The starting design was an antibody Fv, made of a VH and a VL domain, and it had no reliably predicted position on its target, an 8-oxo-dGTP diphosphatase from Alphaproteobacteria. All structures and outcomes here were computed, and none was checked by experiment.

Target: MTPSDNSATHFPVSIKGVIVHDGRVVLLRNERQEWELPGGKLELSESPTACLAREIAEELNISVEIDAVLDSWVYAIAPGINVLIVTYGCRVNGLGGMAISHEHKELATFALHDVAELNMPPGYKASIHAWAARLARETA

Starting design: VH: EVQLVQSGAEVKKPGESLKISCKGSGYTFTRRFIGWVRQMPGKGLEWMGFINPKKSKINYAPSFQGQVTISADKSISTAYLQWSSLKASDTAMYYCARLEFTDGNALFDSWGQGTLVTVSS VL: DIQMTQSPSSLSASVGDRVTITCRASQSIRRFLAWYQQKPGKAPKLLIYAASILQSGVPSRFSGSGSGTDFTLTISSLQPEDFATYYCQQSYIFSFTFGQGTKVEIK

A model of the two together, with the target as the first chain:
């Protein structure tokens, strides 16, 4: 990698939420035919949890209780296009009232055992399993 | 100081159209949602829907879907609530409110003064 | 749809009294509950969000508690300016259902 200037490295930041209920995770299908966690771009003067609440409201038409940060990493979407992903665990009592936004092709829920085979970045899969494991310990 | 200033009271007949406005100031208009709330005479508060002014994305309460149109013009920091054909049952006070997402909670942290709409024959 | 039921519908109290208003949700809404005050002829004003967090500028005599289905708004020492109608509101499902209101009258 060759440095291009003296400026600090900049990344767009995407805040994502893991919503697991009744052994199923909520996912959205994007324009690249990939599955992704609900969430989106962090805006100026916006806290990460406010961003996540806003994006989930827009995409799913529900509120979620935003809990711990699960992970962060730089995701290379394409050559020269990188995004800092930050994932949070989210809590809900049910998935009723959810509605897909027009920005995504599909809203679906998946059984946790099916997640490994989905066309989805490994970081999202790791976040899903980490949150699901934590929730399972709470109910044990 | 955050302010939401609504258009003045309206007296209309059934079947007429109406568009009322809500102008926001004291904050970056596109960084918050605007919601609309109805209060029928002597009754409580009813949620109608909200708009994200940046994306022009609108979410309606189910009972108001198809009954009203919510819109915004971000160039003049103004949100709108519109009827194509008013009914007498639309007689109510209408508030706009700023929808804020604090600590993951959706809440109405600033309200307009209200617009009284009276629909009578 | 989540129904919010407030109790009582109205009450009368003296300045200095401790006033308690309750709100019950038809299903769990965790802590996604807000309280609003509305004075006659005025727009509602946010008092409390997330069940117990006091909005900036709201006097400390106001407090909220509860989670799940049962919530309480308390005014520790009622003042003359607290004459108003109080509404709870769930913000868990975006029907944003309000309670029917509790009118507080000062004797």
């Amino acid at each position: 990698m060759t440095p291009s200037d003296n400026s600090a490295t900049h990344f767009p930041v995407s805040i994502k939420g893991v919503i697991v209920h009744d052994g199923r995770v909520v996912l959205l299908r994007n324009e690249r035919q990939e599955w992704e966690l609900p969430g989106g771009k962090l805006e100026l003067s916006e806290s990460p949890t406010a961003c996540l609440a806003r994006e989930i409201a827009e995409e799913l038409n529900i509120s979620v209780e935003i809990d711990a940060v699960l992970d962060s990493w730089v995701y290379a979407i394409a050559p020269g296009i990188n995004v800092l992903i930050v994932t949070y665990g989210c809590r809900v009592n049910g998935l009723g009232g959810m509605a897909i936004s027009h920005e995504h092709k599909e809203l679906a829920t998946f059984a946790l055992h099916d997640v490994a085979e989905l066309n989805m970045p490994p970081g999202y899969k790791a976040s899903i399993h980490a949150w699901a494991a934590r929730l399972a310990r709470e109910t044990a | 100081e955050v302010q939401l200033v609504q258009s003045g009271a309206e007296v209309k007949k059934p079947g007429e159209s109406l568009k009322i406005s809500c102008k926001g100031s004291g904050y970056t208009f596109t960084r918050r949602f605007i919601g609309w709330v109805r209060q029928m005479p002597g009754k409580g508060l009813e949620w109608m829907g909200f708009i994200n002014p940046k994306k022009s994305k609108i979410n309606y309460a189910p009972s108001f879907q198809g009954q009203v149109t919510i819109s915004a013009d971000k160039s003049i920091s103004t949100a709108y609530l519109q009827w194509s054909s008013l009914k007498a049952s639309d007689t109510a006070m209408y508030y706009c409110a700023r929808l804020e997402f604090t600590d993951g909670n959706a809440l109405f942290d600033s309200w307009g003064q209200g617009t009284l709409v009276t629909v009578s024959s | 749809d989540i129904q919010m039921t407030q109790s009582p519908s109205s009450l009368s109290a003296s300045v200095g009294d401790r006033v308690t208003i309750t709100c019950r949700a038809s299903q769990s809404i965790r802590r996604f509950l807000a309280w609003y005050q509305q004075k006659p002829g005025k727009a509602p004003k946010l008092l409390i969000y997330a069940a117990s967090i006091l909005q900036s500028g709201v006097p400390s005599r106001f407090s909220g508690s509860g989670s799940g289905t049962d919530f309480t708004l308390t005014i520790s020492s009622l003042q003359p300016e607290d004459f108003a109608t109080y509404y709870c509101q769930q913000s868990y499902i975006f029907s944003f259902t309000f309670g029917q209101g509790t009118k507080v009258e000062i004797k």

Residues are numbered sequentially along each chain, not by an antibody scheme. Each design was made from, and compared with, the parent sequence, meaning the best one so far.

## Design 1

VH K54R + VL Y92V scored below the parent sequence. The swaps kept a positive charge in CDR-H2 and removed an aromatic ring from CDR-L3. Neither Fv docked convincingly, so contacts cannot explain the drop.

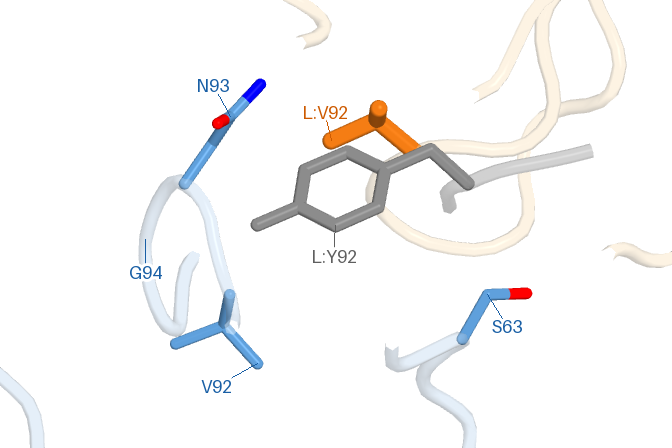
VL Y92V near target Ser63, Val92, Asn93 and Gly94, with the old side chain gray, the new one orange and target residues blue. These views use one predicted model apiece and draw its polar contacts as dashes; the description keeps to bonds found in a majority of the models.

## Design 2

With VH R31S + VL I93Q, predicted binding was weaker. CDR-H1 lost a charge and CDR-L3 became more polar, but the placement remained too uncertain to interpret.

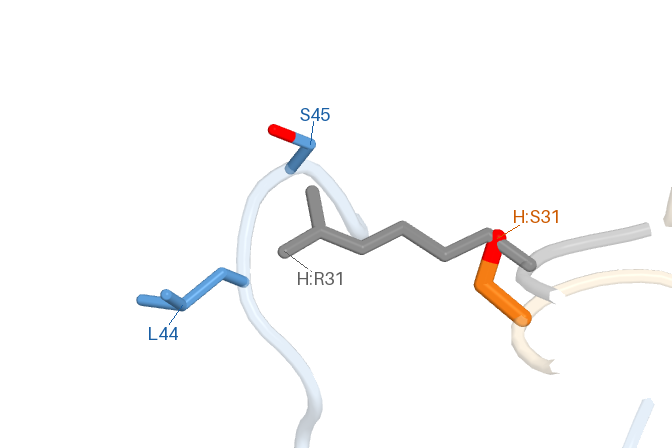
VH R31S near target Leu44 and Ser45.

## Design 3

VH N59Y + F101P was computed to be unfavorable. It added a ring to CDR-H2 and replaced one in CDR-H3 with backbone-constraining proline. Again, no dependable pose emerged.

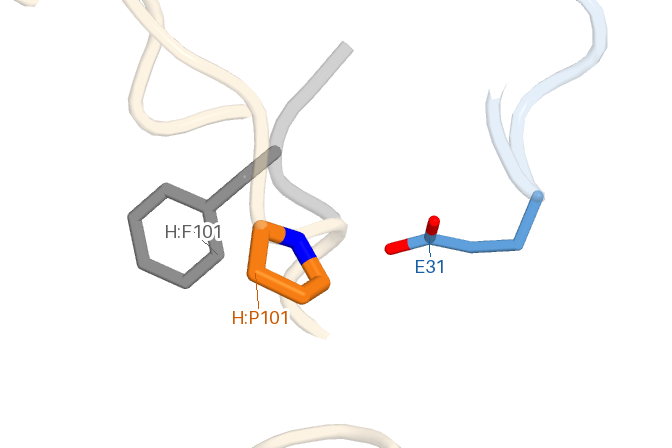
VH F101P near target Glu31, with the old binder laid onto the new pose.

## Design 4

VH F108L + VL R30S scored far above the parent sequence and replaced it. The Fv now had a credible pose. VH Leu108 in CDR-H3 made no consistent target contact, while VL Ser30 in CDR-L1 grazed target Glu65 and Asn93. The smaller side chains may have let the loops settle, though neither swap can be credited alone.

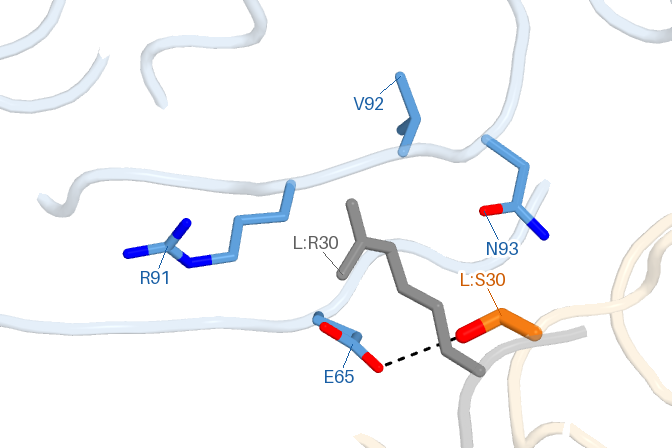
VL R30S near target Glu65, Arg91, Val92 and Asn93.

## Design 5

For VH K57H + VL S91N, predicted binding was stronger, and both swaps were carried forward. In CDR-H2, Lys57 had only brushed target Glu58 and His104. His57 packed against target Glu58 and His102 and hydrogen-bonded to the latter, so a compact polar ring may suit this spot better than a flexible chain.

VL Asn91 kept the backbone hydrogen bond that serine had made to target Ser63. Elsewhere, VH Lys55 gained a salt bridge to target Glu103, and VL Ile93 lost its packing against target Gly97.

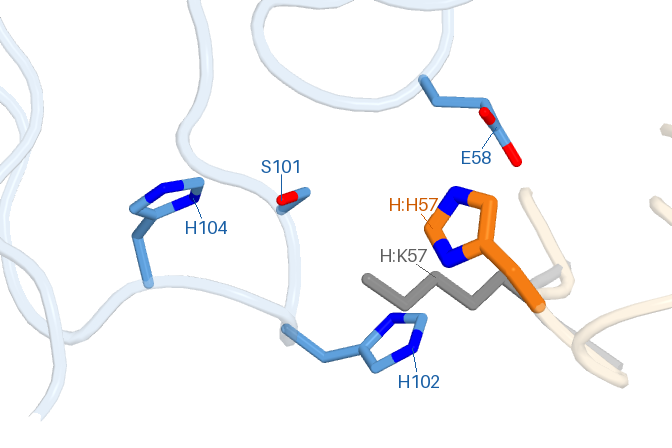
VH K57H near target Glu58, Ser101, His102 and His104.

## Design 6

VH N52H + G104E scored below the parent sequence. His52, like asparagine, packed against and hydrogen-bonded to target Glu58. In CDR-H3, Gly104 had lightly touched target Thr49, Ala53, Val64 and Ile66, whereas glutamate packed against Ile66. Placing a charge on this largely nonpolar patch may have been costly. VH Asp103 gained a hydrogen bond to target Thr49, but VL Ser28 lost one to target Asn93.

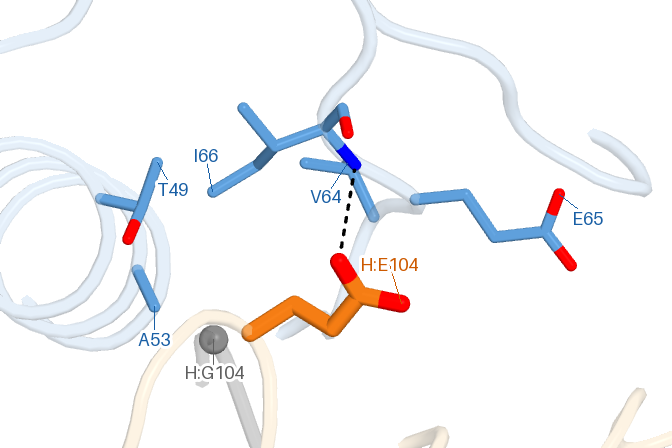
VH G104E near target Thr49, Ala53, Val64, Glu65 and Ile66.

## Design 7

Predicted binding was weaker with VH F33L + G104E. In CDR-H1, Phe33 had rested on the target helix at Arg54 and Glu58, and leucine reached only Glu58. VH Glu104 again met target Ile66. Lost helix coverage or the added charge could explain the decline.

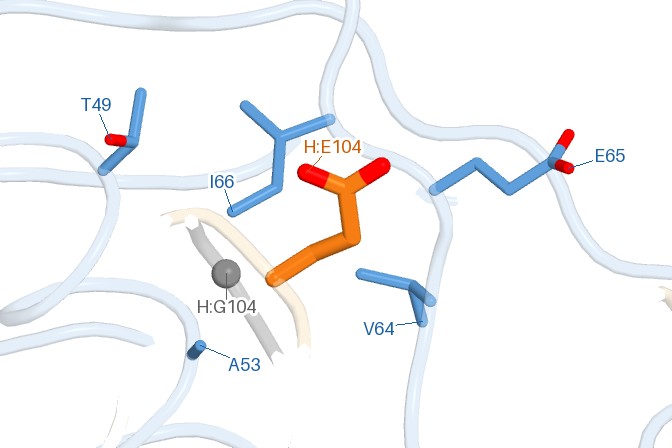
VH G104E near target Thr49, Ala53, Val64, Glu65 and Ile66.

## Design 8

VH F101V + VL Y92F was computed to be strongly unfavorable. VH Phe101 had spanned target Ala50, Ala53, Arg54 and Ala57, while the shorter valine covered only Ala53 and Arg54. VL Phe92 retained tyrosine's contacts with target Ser63 but, lacking a hydroxyl, lost the hydrogen bond to the target Gly94 backbone. VH Arg31 also stopped packing against target Leu44.

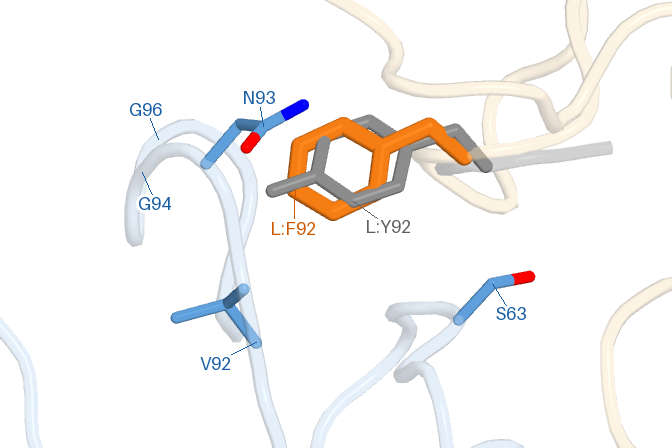
VL Y92F near target Ser63, Val92, Asn93, Gly94 and Gly96.

## Design 9

VH T30S + G104P scored below the parent sequence. Neither residue at VH position 30 held a lasting target contact. Pro104 kept only a glancing touch on target Val64, and VH Phe101 lost target Ala50. Proline may have bent CDR-H3 away from a shape that glycine allowed.

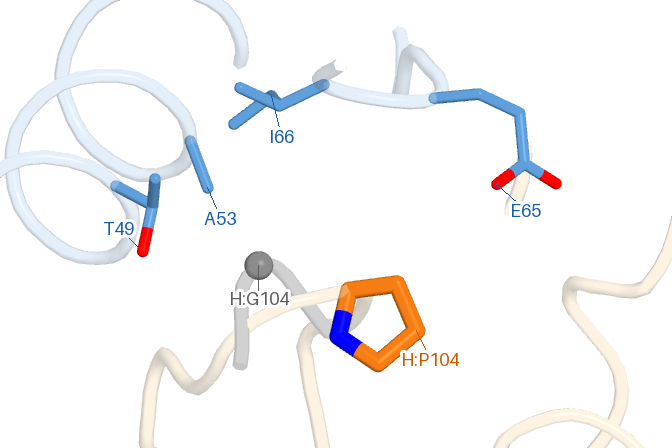
VH G104P near target Thr49, Ala53, Glu65 and Ile66.

## Design 10

With VH F33W + VL F94H, predicted binding was much weaker. VH Trp33 added target Ala57 to the contacts phenylalanine had made. VL Phe94 had packed against target Ala57, Asn61, Ile62 and Ser63, and histidine traded the Ser63 packing for a hydrogen bond. The VH Lys55 bridge to target Glu103 disappeared. A polar ring may fit poorly beside alanine and isoleucine, or tryptophan may have been too bulky.

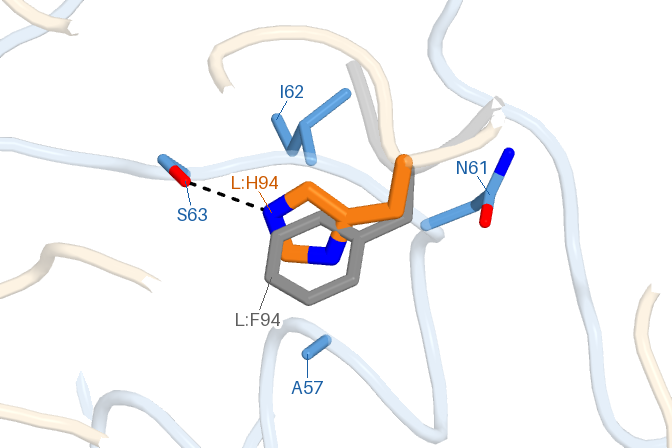
VL F94H near target Ala57, Asn61, Ile62 and Ser63.

## Design 11

VH F33R + F101Y fell far below the parent sequence in score. Both phenylalanines had lain against target Arg54, and the new Fv could not be placed reliably. Repulsion between the arginines, or a hydroxyl beside the helix's alanines, might be responsible.

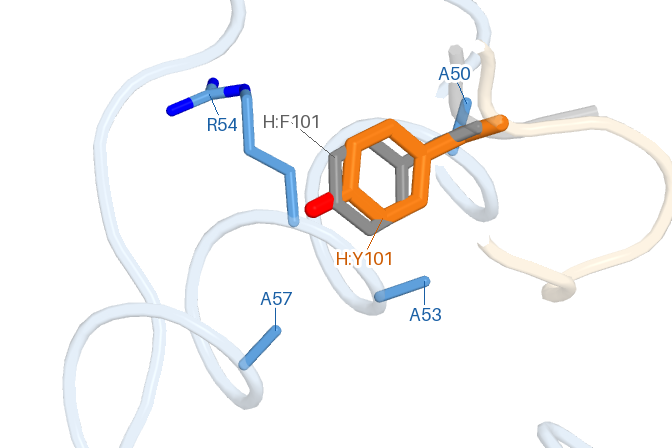
VH F101Y near target Ala50, Ala53, Arg54 and Ala57.

## Design 12

VH R31S + VL N91S was computed to be highly unfavorable. VH Arg31 had packed against target Leu44 and hydrogen-bonded to Ser45, and the short serine did neither. Restoring VL Ser91 preserved the backbone bond to target Ser63, while VH Lys55 lost its bridge to target Glu103. Arginine's reach plausibly mattered, although the second swap clouds that inference.

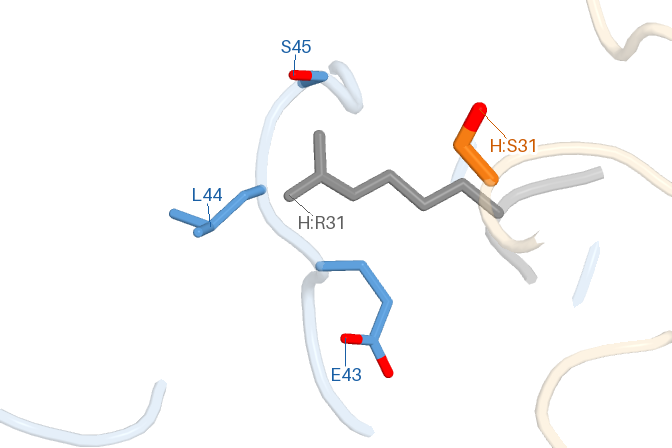
VH R31S near target Glu43, Leu44 and Ser45.

## Design 13

Predicted binding was far weaker for VL S30R + F32L, which had no trustworthy pose. In the parent sequence, VL Ser30 hydrogen-bonded to target Glu65, and VL Phe32 lay across target Ser63, Val64 and Glu65. Arginine might seem a natural partner for glutamate, but its bulk, or the loss of the flat ring, may have outweighed any attraction.

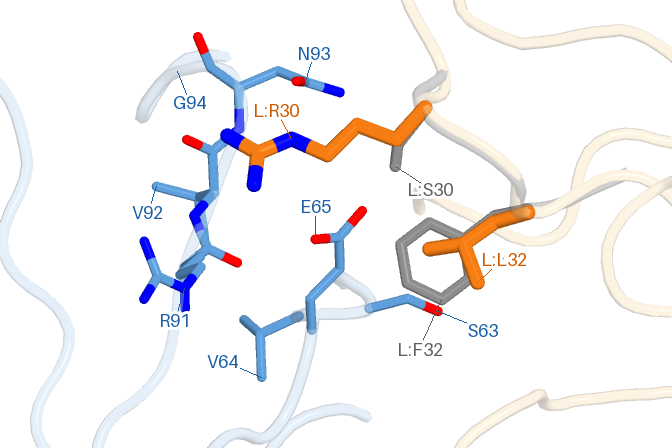
VL S30R + F32L laid onto the earlier design's pose, near target Ser63 to Glu65 and Arg91 to Gly94.

## Design 14

VH F101L + G104P scored far below the parent sequence and lost its defined placement. The swaps removed the ring covering the target helix and stiffened CDR-H3. Since Pro104 had still allowed a pose in design 9, leucine probably contributed.

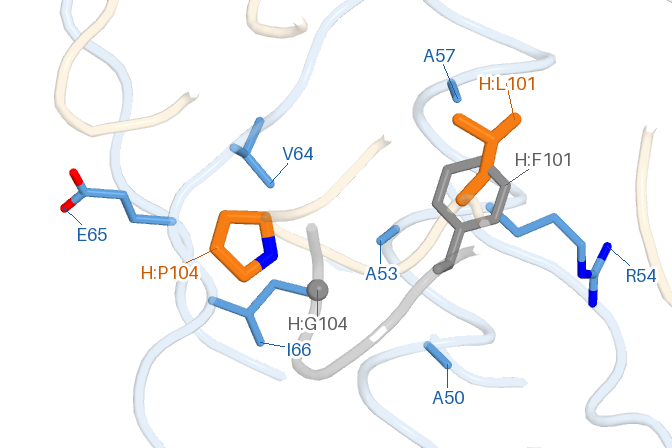
VH F101L + G104P laid onto the earlier design's pose, near target Ala50, Ala53, Arg54, Ala57 and Val64 to Ile66.

## Design 15

VH F101W + VL Y92D was computed to be very unfavorable, with no dependable pose. It enlarged the ring on the target helix and put a short, charged side chain where tyrosine had reached target Ser63 and Gly94. Either could have unsettled the interface.

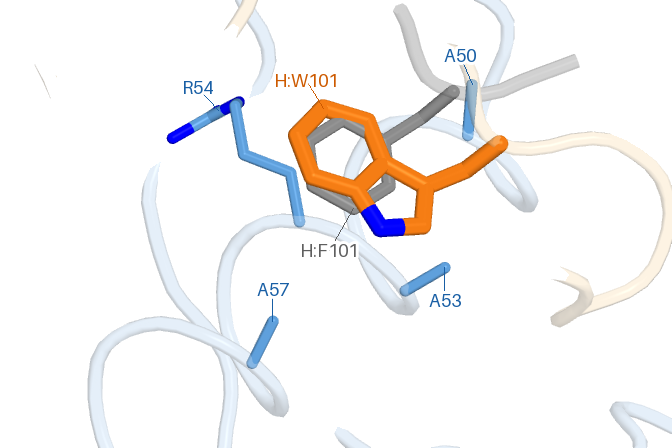
VH F101W near target Ala50, Ala53, Arg54 and Ala57.

## Design 16

With VH R31K + VL F32L, predicted binding weakened sharply and the pose became uncertain. Lysine kept the charge but lacked arginine's broad hydrogen-bonding group. Both designs carrying VL Leu32 lost their pose, suggesting that the ring over target Ser63 to Glu65 mattered.

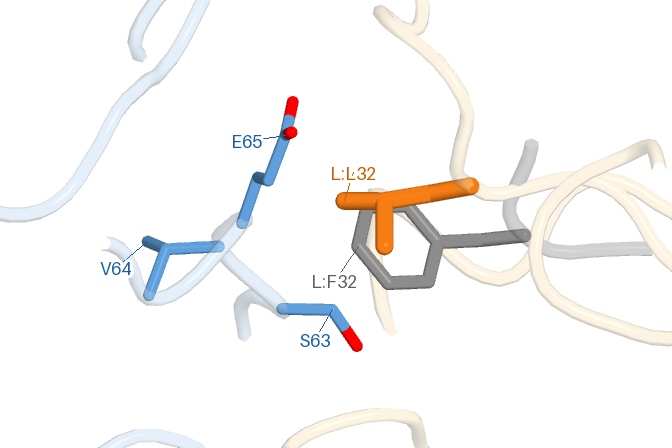
VL F32L near target Ser63, Val64 and Glu65.

## Design 17

VH F101W + VL I93T scored far below the parent sequence. VH Trp101 kept target Ala50, Ala53 and Arg54 but missed Ala57. VL Thr93, like isoleucine, only skimmed the target. VL Tyr92 gained a hydrogen bond to the target Gly96 backbone, but it and VL Phe94 stopped packing against target Ser63, and the VH Lys55 bridge to target Glu103 broke. The larger ring may have shifted the Fv.

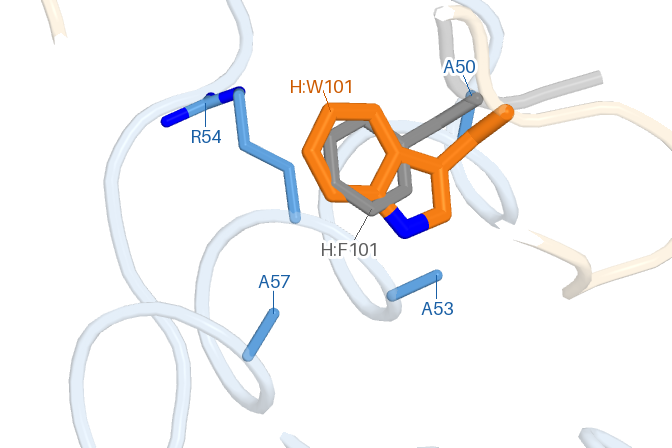
VH F101W near target Ala50, Ala53, Arg54 and Ala57.

## What this target wants

The best sequence was design 5, carrying VH K57H + F108L and VL R30S + S91N. It scored far above the start, with a moderately confident predicted interface.

Final design: VH: EVQLVQSGAEVKKPGESLKISCKGSGYTFTRRFIGWVRQMPGKGLEWMGFINPKKSHINYAPSFQGQVTISADKSISTAYLQWSSLKASDTAMYYCARLEFTDGNALLDSWGQGTLVTVSS VL: DIQMTQSPSSLSASVGDRVTITCRASQSISRFLAWYQQKPGKAPKLLIYAASILQSGVPSRFSGSGSGTDFTLTISSLQPEDFATYYCQQNYIFSFTFGQGTKVEIK

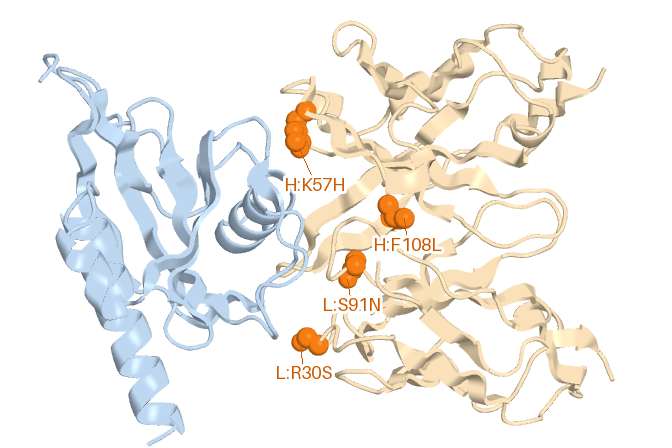
The whole final complex, with the target pale blue, the binder pale orange and side chains that differ from the start as orange spheres.

The predictions favored phenylalanines at VH 33 and 101 on the target helix between Ala50 and Glu58. Along target Asn61 to Glu65, they favored the aromatic VL Phe32, Tyr92 and Phe94, backbone hydrogen bonds from CDR-L3, and small, polar VL Ser30.

Polar VH residues completed the modelled interface. Arg31 reached target Leu44 and Ser45, Asn52 bonded to target Glu58, His57 to target His102, and Asn59 to target Asn61. VH Lys54 paired with target Glu43, and VH Lys55 with target Glu55, Glu58 and Glu103, despite lying near target Arg54.

The predictions argued against resizing the aromatic residues or making them more polar, shortening VH Arg31, and replacing VH Gly104 with glutamate or proline. Because every swap was tested with a partner, these preferences remain inferences.